Researcher: What surface does this antibody Fv cover on its target, the Rieske (2Fe-2S) protein from Nitriliruptor?
Target: MRRRSRVAVPPGTLDVAASSAVPRTPPFLEVRVAGTKVLLARRPDGSVVAFPAACPHLGQPLRKAELDGTVVTCRHHRYRYDLGDGSCVWPAGPHDEVLELHEVGEVEGRVWVRPIAARRA
Starting Fv: VH: QVQLVQSGAEVKKPGSSVKVSCKASGYTSTNRALHWVRQAPGQGLEWMGWIIEKYGWIQYNEKFKGRVTITADKSTSTAYMELSSLRSEDTAVYYCARADRKNDYWGQGTTVTVSS VL: DIQMTQSPSSLSASVGDRVTITCKASQNVYDQLAWYQQKPGKAPKSLISSATKLQSGVPSRFSGSGSGTDFTLTISSLQPEDFATYFCQQSYDDSLTFGQGTKVEIK

Predicted starting complex, target first:
């Protein structure tokens, strides 16, 4: 049984994973954040990013999305998002899909994530 | 306010090359594709290729196979499309275009006339 | 690679008419279909993205529908300023393609 240690995390955030468990490549680490599925990954600069497990486009899972640098590509519809800021970079033309990134950080070998309030379309 | 301003009209001989510029002013989204699209007189729109500057990604329409080169110069916020080995059927208006989240932006077009 | 076929190639209609233009993709493009309007001597203008999403400043008489391979642009009540050529375009593939265009003429 792992010892439950109290790591000081920012108010309103949840301790969700060991820093060592966060991958640089897919499949990404799936965690629950206040009942919502969130993926954790490392950007090329080593920082952690936390993003929704479902593509904003039509909800397809992103856990095994293709990754090129900071850009994830949904395997089904090929929507592409930059994990640096969540911006949708493909398809071409105007569109308002955004991969809404969670506030995330690391403290004492743990990853904390701030929940995002549930959103209606 | 984003604006795409293209270089002026050109008249070229068959077998030569043309290089069209597209200068962005205002906010520009270098993580979005800048497209080149042409339109021959009385014809529809034809996609030529795109570049996404932030990632160094480029795609060309296979129809042009090695005749098209798309480049960008970040220091001047200017992209270029060069079409080589010009033929009379390359006579067209050439557009650059890019979209952000809410709007699409098109250059004013550059008329290229290829005549012998 | 993905061919986009528009129908009809041209049409004539009166002010107030409902106009329907169709676009058929040679393979599934999901909702990655845009509609453009082009007036003579002007650059194209985006009307609809993602098959159904009306762009800012576009009148509500324009609407898009469909998914997969079959798409429709509808003008519910044609106005004199709607005289133009309309193009569909897919962006599912990295190699983008336009339909051949539909010219709408006002009677």
């Amino acid at each position: 049984m792992r010892r439950r240690s109290r790591v000081a995390v920012p108010p309103g955030t949840l301790d969700v994973a060991a820093s060592s468990a966060v991958p640089r490549t897919p499949p990404f680490l799936e965690v629950r954040v206040a009942g919502t599925k969130v993926l954790l990954a490392r950007r090329p600069d080593g920082s952690v990013v936390a993003f929704p497990a479902a593509c904003p486009h039509l909800g397809q899972p992103l856990r095994k999305a293709e990754l090129d640098g900071t850009v994830v590509t949904c395997r089904h519809h090929r929507y592409r998002y930059d994990l640096g800021d969540g911006s949708c970079v493909w398809p071409a033309g105007p569109h308002d899909e955004v991969l809404e990134l969670h506030e995330v950080g690391e403290v004492e070998g743990r990853v904390w994530v701030r929940p995002i309030a549930a959103r209606r379309a | 306010q984003v604006q795409l301003v293209q270089s002026g009209a050109e008249v070229k001989k068959p077998g030569s090359s043309v290089k069209v510029s597209c200068k962005a002013s205002g906010y520009t989204s270098t993580n979005r594709a800048l497209h080149w699209v042409r339109q021959a007189p009385g014809q529809g729109l034809e996609w030529m290729g795109w570049i996404i500057e932030k990632y160094g990604w480029i795609q060309y329409n296979e129809k042009f196979k090695g005749r098209v080169t798309i480049t960008a110069d970040k220091s001047t916020s200017t992209a270029y499309m060069e079409l080589s080995s010009l033929r009379s059927e390359d006579t067209a208006v050439y557009y650059c275009a890019r979209a952000d989240r809410k709007n699409d932006y098109w250059g004013q077009g550059t008329t290229v006339t290829v005549s012998s | 690679d993905i061919q986009m076929t528009q129908s009809p190639s041209s049409l004539s209609a009166s002010v107030g008419d409902r106009v329907t233009i169709t676009c058929k993709a040679s393979q599934n493009v999901y909702d990655q279909l845009a509609w453009y309007q082009q007036k003579p001597g002007k650059a194209p203008k985006s009307l609809i993205s993602s098959a159904t999403k009306l762009q800012s400043g576009v009148p509500s008489r324009f609407s898009g529908s469909g998914s997969g391979t079959d798409f429709t642009l509808t003008i519910s009540s044609l106005q004199p300023e709607d005289f133009a050529t309309y193009f569909c375009q897919q962006s599912y593939d990295d190699s983008l393609t336009f339909g051949q265009g539909t010219k709408v003429e006002i009677k």

Modeller: It covers a long loop from S87 to V98, neighbouring strands carrying V71, R78, R80 and D82, and loop histidines including H57 and H77. Target residues have no prefix, H: and L: mark the heavy and light chains, and numbering is sequential along each. All structures and binding effects here are computed, not measured.

Researcher: What does H:T30P do in CDR-H1?

Modeller: This candidate ranks better and becomes the baseline. Neither threonine nor proline holds a target contact, but neighbouring H:N31 and H:R32 gain hydrogen bonds to the long loop's backbone. Proline may stiffen CDR-H1 in a helpful shape.

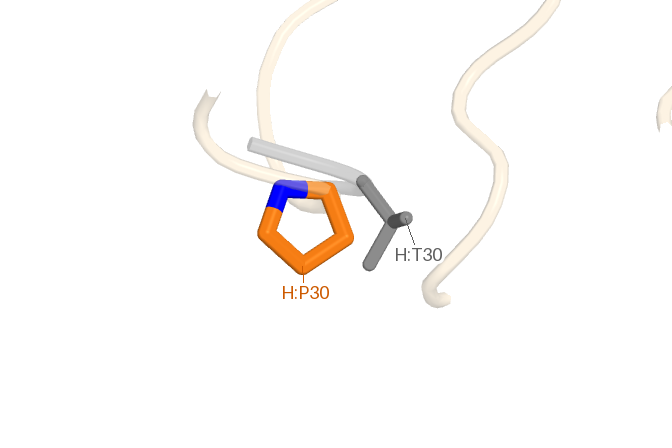
H:T30P, with no target residue near enough to draw; close-ups show old side chains gray, new ones orange and target residues blue. Only one of the repeated predictions is pictured each time, with dashes for its possible hydrogen bonds; a bond that most other predictions lack is treated as absent in the text.

Researcher: And L:Y92T in CDR-L3?

Modeller: Predicted affinity is lower. Tyrosine lies against R78 and hydrogen-bonds to it through its own backbone, while threonine keeps neither contact. A short, branched side chain may suit this spot poorly.

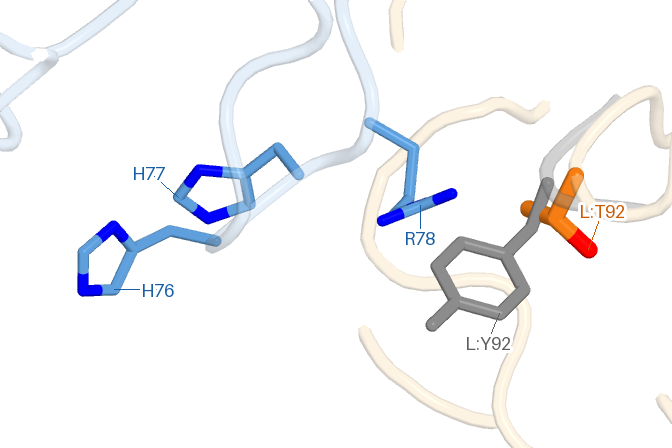
L:Y92T beside H76, H77 and R78.

Researcher: How does H:W57N/H:R101K fare?

Modeller: It ranks far worse. In CDR-H2, asparagine still touches V71 but replaces tryptophan's broad contact with D68 by a hydrogen bond to its backbone. In CDR-H3, lysine keeps the charge yet loses arginine's hydrogen bonds to the backbone of H95 and D96. Either mutation could be responsible.

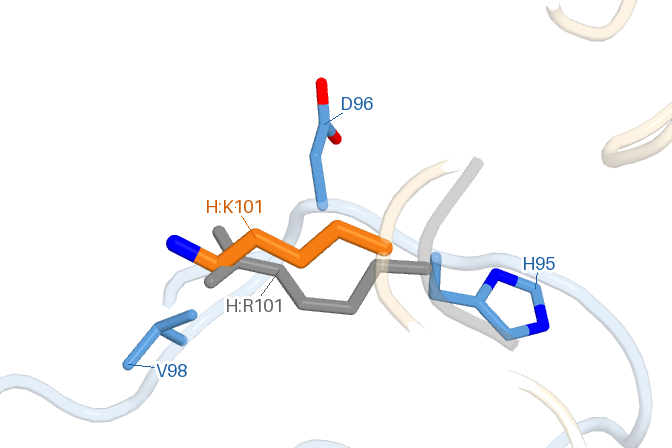
H:R101K with H95, D96 and V98.

Researcher: What about H:D100R/L:Y92M?

Modeller: The pair is predicted to impair binding. Arginine in CDR-H3 loses the aspartate's backbone hydrogen bond with H95, and methionine leaves R78, only grazing R80 and W90. Their effects cannot be separated.

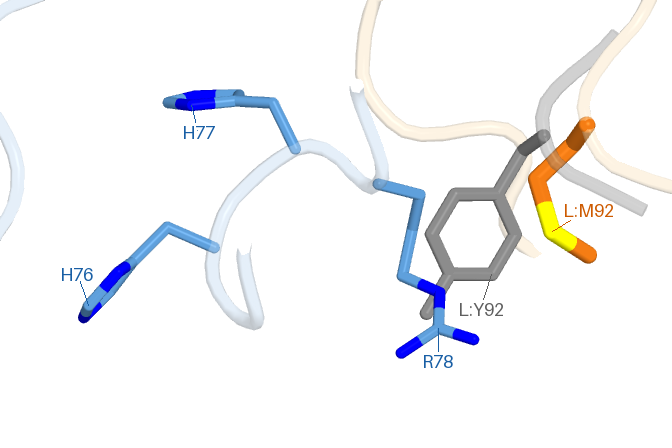
L:Y92M near H76, H77 and R78.

Researcher: Does H:Y55H/L:Y30T change anything?

Modeller: The ranking is about the same, so the baseline stays. Histidine in CDR-H2 no longer reaches V89, but retains tyrosine's contact with V71 and hydrogen bond to D82. Threonine in CDR-L1 meets H77 as tyrosine does. Those preserved contacts may be enough.

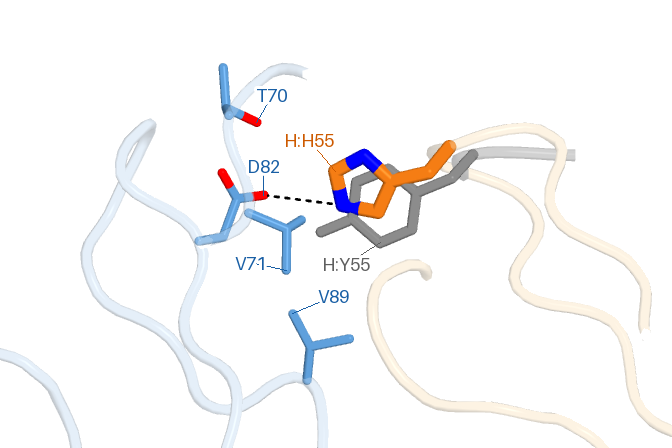
H:Y55H among T70, V71, D82 and V89.

Researcher: What happens with L:Y92D?

Modeller: It is far less likely to bind, by the model. Aspartate keeps the backbone hydrogen bond to R78, but loses the ring's packing and forms no salt bridge in return. Some CDR-H1 hydrogen bonds also shift or vanish. A short acid seems unsuitable here, despite the nearby positive charge.

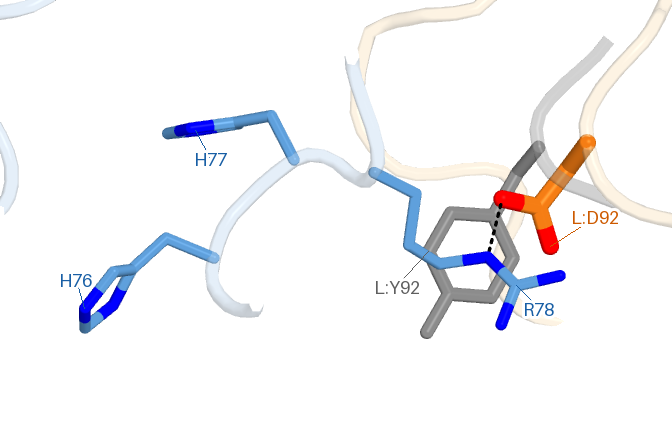
L:Y92D alongside H76, H77 and R78.

Researcher: And H:I52V in CDR-H2?

Modeller: Predicted affinity is much lower. Isoleucine only brushes V89, and valine has no lasting contact, which hardly explains so large a drop. Hydrogen bonds from H:N31 and H:R32 rearrange, so the extra methyl group may help support CDR-H1.

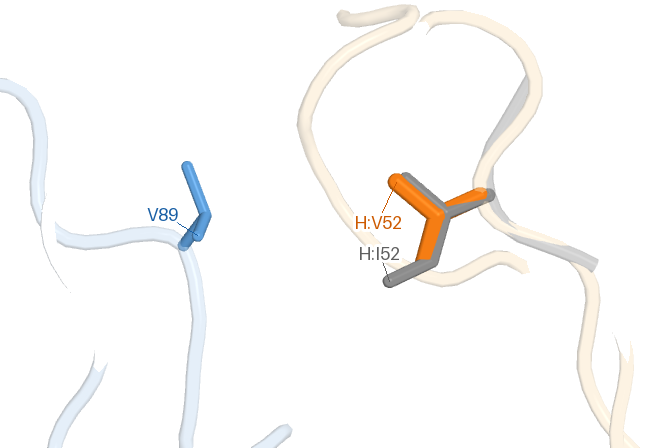
H:I52V near V89.

Researcher: What comes of H:N31Q/H:H35L in CDR-H1?

Modeller: Together they are predicted to improve binding, and both join the baseline. The longer glutamine trades asparagine's hydrogen bonds to S87 and the C88 backbone for packing against S87 and V89. Leucine, like histidine, merely skims A92. This candidate alone cannot assign the credit.

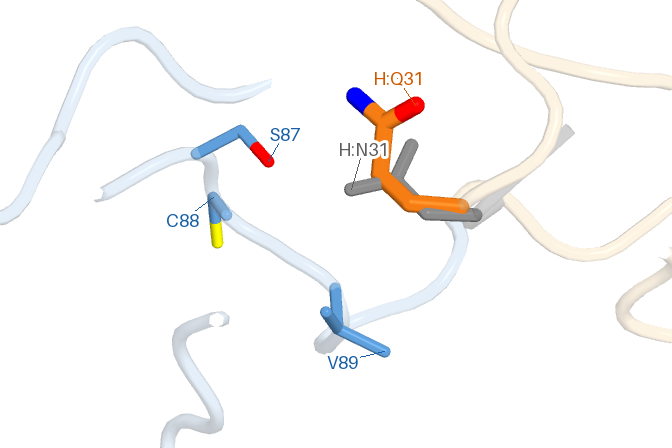
H:N31Q with S87, C88 and V89.

Researcher: How does L:Y92F compare?

Modeller: It ranks about level with the baseline and is not kept. Phenylalanine rests against R78 just as tyrosine does, suggesting that the hydroxyl is dispensable.

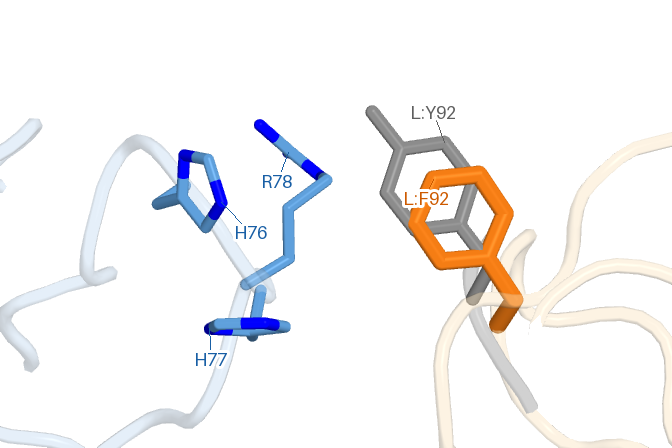
L:Y92F next to H76, H77 and R78.

Researcher: And H:N103D in CDR-H3?

Modeller: Predicted affinity is essentially unchanged, and asparagine stays. Both side chains only graze P94, so the added charge seems to have little to act on.

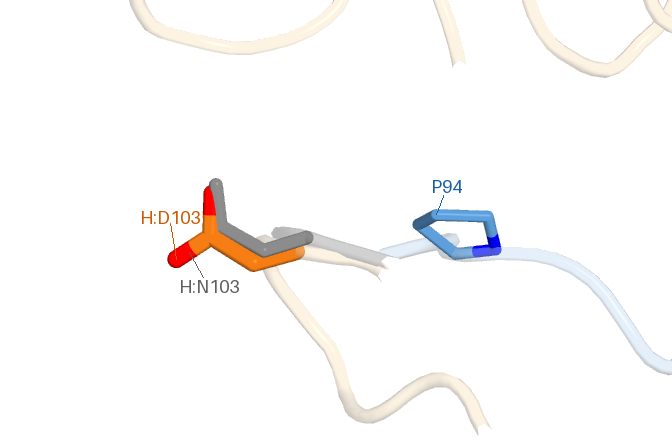
H:N103D beside P94.

Researcher: What does L:D94G do in CDR-L3?

Modeller: By the model, it is about as likely to bind, and is not adopted. Aspartate's salt bridge with R80 disappears, leaving glycine in faint contact with R80 and W90. The bridge may be worth little, or new contacts, including L:S91 against W90, may compensate.

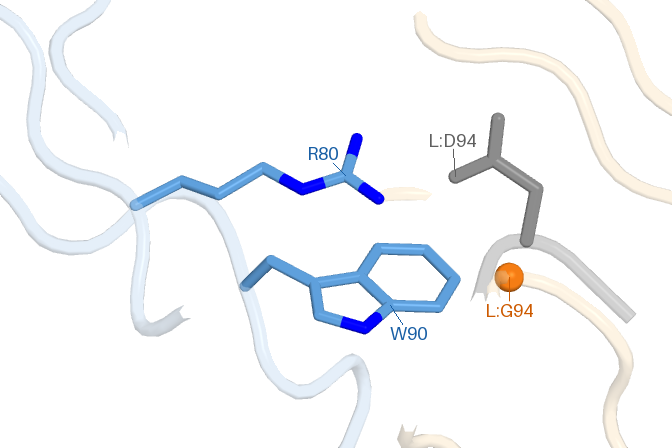
L:D94G with R80 and W90.

Researcher: What about L:D31H/L:Q55R?

Modeller: That candidate ranks worse. Histidine in CDR-L1 loses aspartate's hydrogen bond to H57. Arginine in CDR-L2 keeps glutamine's contact with P94 and adds a hydrogen bond to the H95 backbone, but H:R101 and L:S49 lose bonds to that same stretch. Neither mutation can be blamed individually.

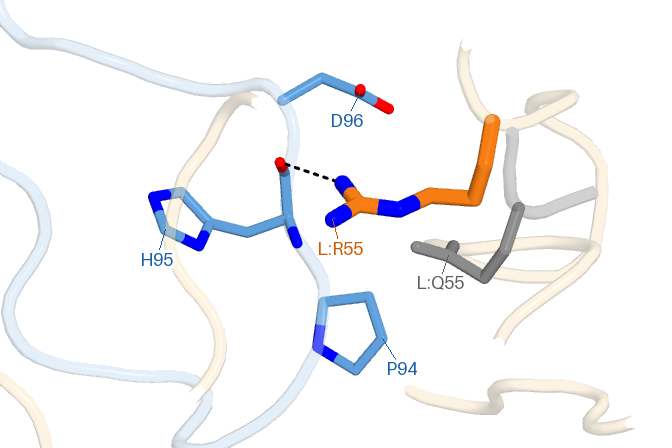
L:Q55R by P94, H95 and D96.

Researcher: And H:W57I?

Modeller: It is predicted to impair binding severely. Tryptophan spans D68 and V71, whereas isoleucine holds neither. Being hydrophobic is apparently insufficient without the large ring's reach, which would also fit the earlier result involving asparagine.

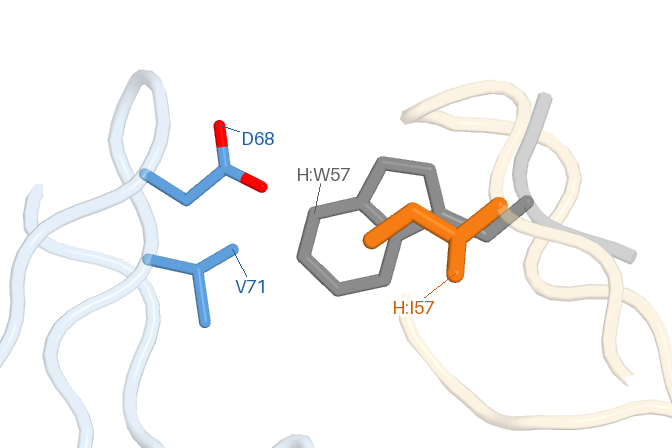
H:W57I near D68 and V71.

Researcher: How does L:Y92K fare?

Modeller: Predicted affinity barely moves, and tyrosine is retained. Lysine gives up the contact with R78, so lost packing alone cannot explain the threonine and aspartate results. Longer side chains may be better tolerated, although the contacts do not show why, and methionine appears only in a pair.

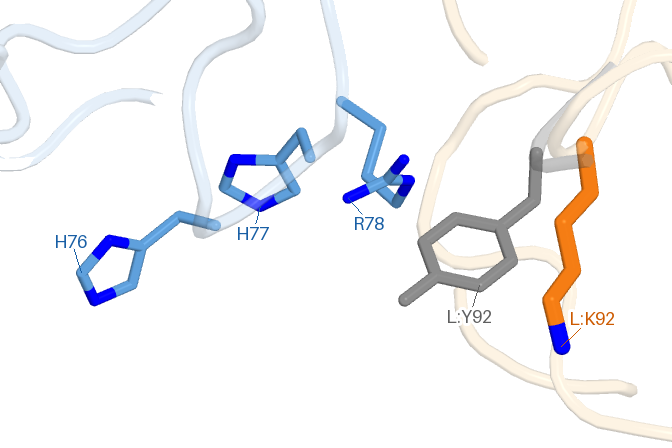
L:Y92K close to H76, H77 and R78.

Researcher: What happens with the reversion H:L35H?

Modeller: It ranks about the same, so leucine remains. Either residue makes only slight contact with A92. Because this candidate keeps H:Q31, it points to H:N31Q as the likely source of the earlier pair's gain.

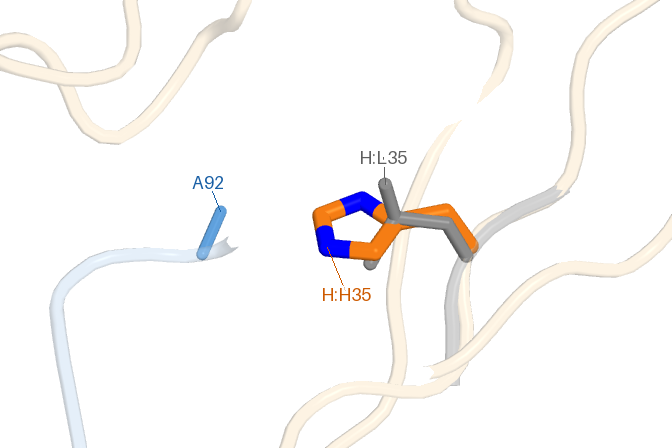
H:L35H beside A92.

Researcher: And H:D100S?

Modeller: No clear effect on binding is predicted, and the baseline stands. Aspartate and serine both just brush P94 and H95, so the negative charge appears unnecessary.

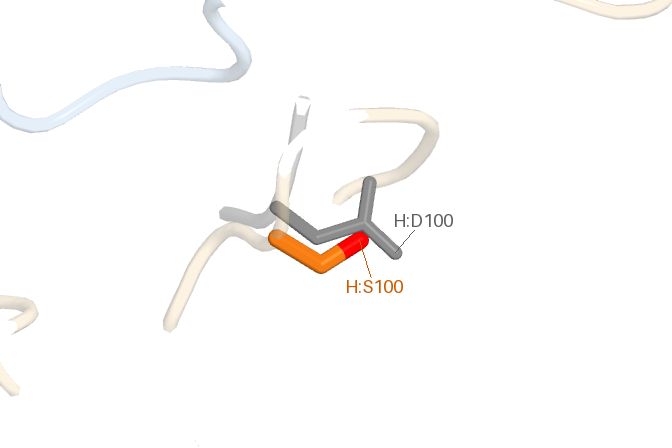
H:D100S, with no target residue near enough to draw.

Researcher: What does L:Q32I do in CDR-L1?

Modeller: It is more likely to bind, by the model, and is carried forward. Isoleucine sits against Y79 and P91, as glutamine does, and a nonpolar side chain plausibly suits those rings better than an amide. Elsewhere, H:Q31 gains a hydrogen bond to S87.

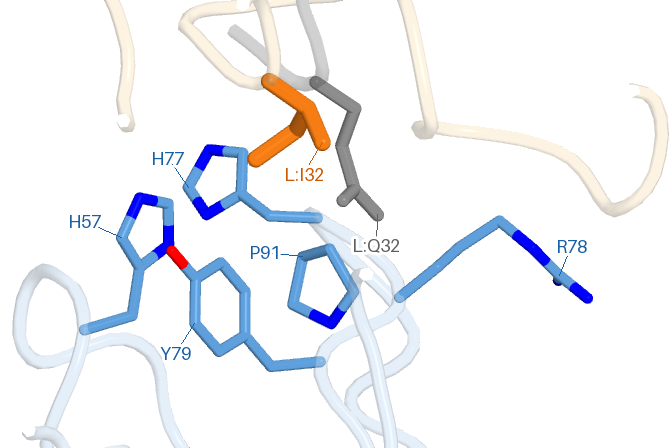
L:Q32I among H57, H77, R78, Y79 and P91.

Researcher: Which design is best overall?

Modeller: The one carrying H:T30P/H:N31Q/H:H35L/L:Q32I, which ranks far better than the start and has a confidently predicted interface.
Final Fv: VH: QVQLVQSGAEVKKPGSSVKVSCKASGYTSPQRALLWVRQAPGQGLEWMGWIIEKYGWIQYNEKFKGRVTITADKSTSTAYMELSSLRSEDTAVYYCARADRKNDYWGQGTTVTVSS VL: DIQMTQSPSSLSASVGDRVTITCKASQNVYDILAWYQQKPGKAPKSLISSATKLQSGVPSRFSGSGSGTDFTLTISSLQPEDFATYFCQQSYDDSLTFGQGTKVEIK

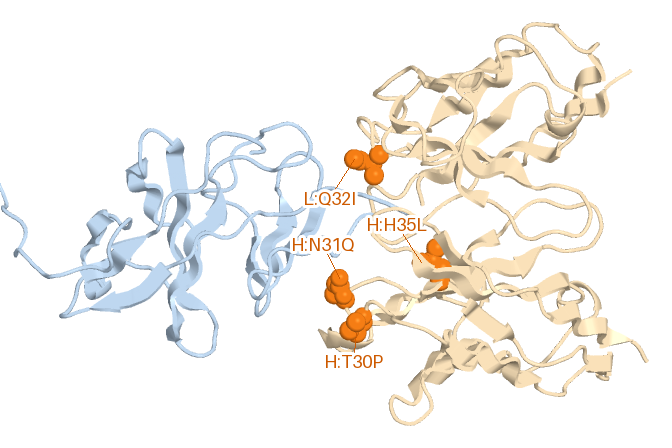
The final complex, with the target pale blue, the binder pale orange and side chains differing from the start as orange spheres.

Researcher: What does this target want from a binder?

Modeller: The predictions favor a close fit along the long loop, with proline at H:30, glutamine at H:31 against S87 and V89, and H:R32 hydrogen-bonding to the loop's backbone. They also favor tryptophan at H:57 over D68 and V71, isoleucine at H:52, and nonpolar isoleucine at L:32 against Y79 and P91.

H:W50 and L:L96 cover W90, though neither is varied here. H:R101 by H95 and D96, and L:D31 at H57, seem worth keeping, on the evidence of paired mutations only. An aromatic ring or lysine serves at L:92, while H:35, H:100, H:103 and L:94 each tolerate a substitution. The changes to avoid are shrinking H:W57 or H:I52 and placing threonine or, especially, aspartate at L:92.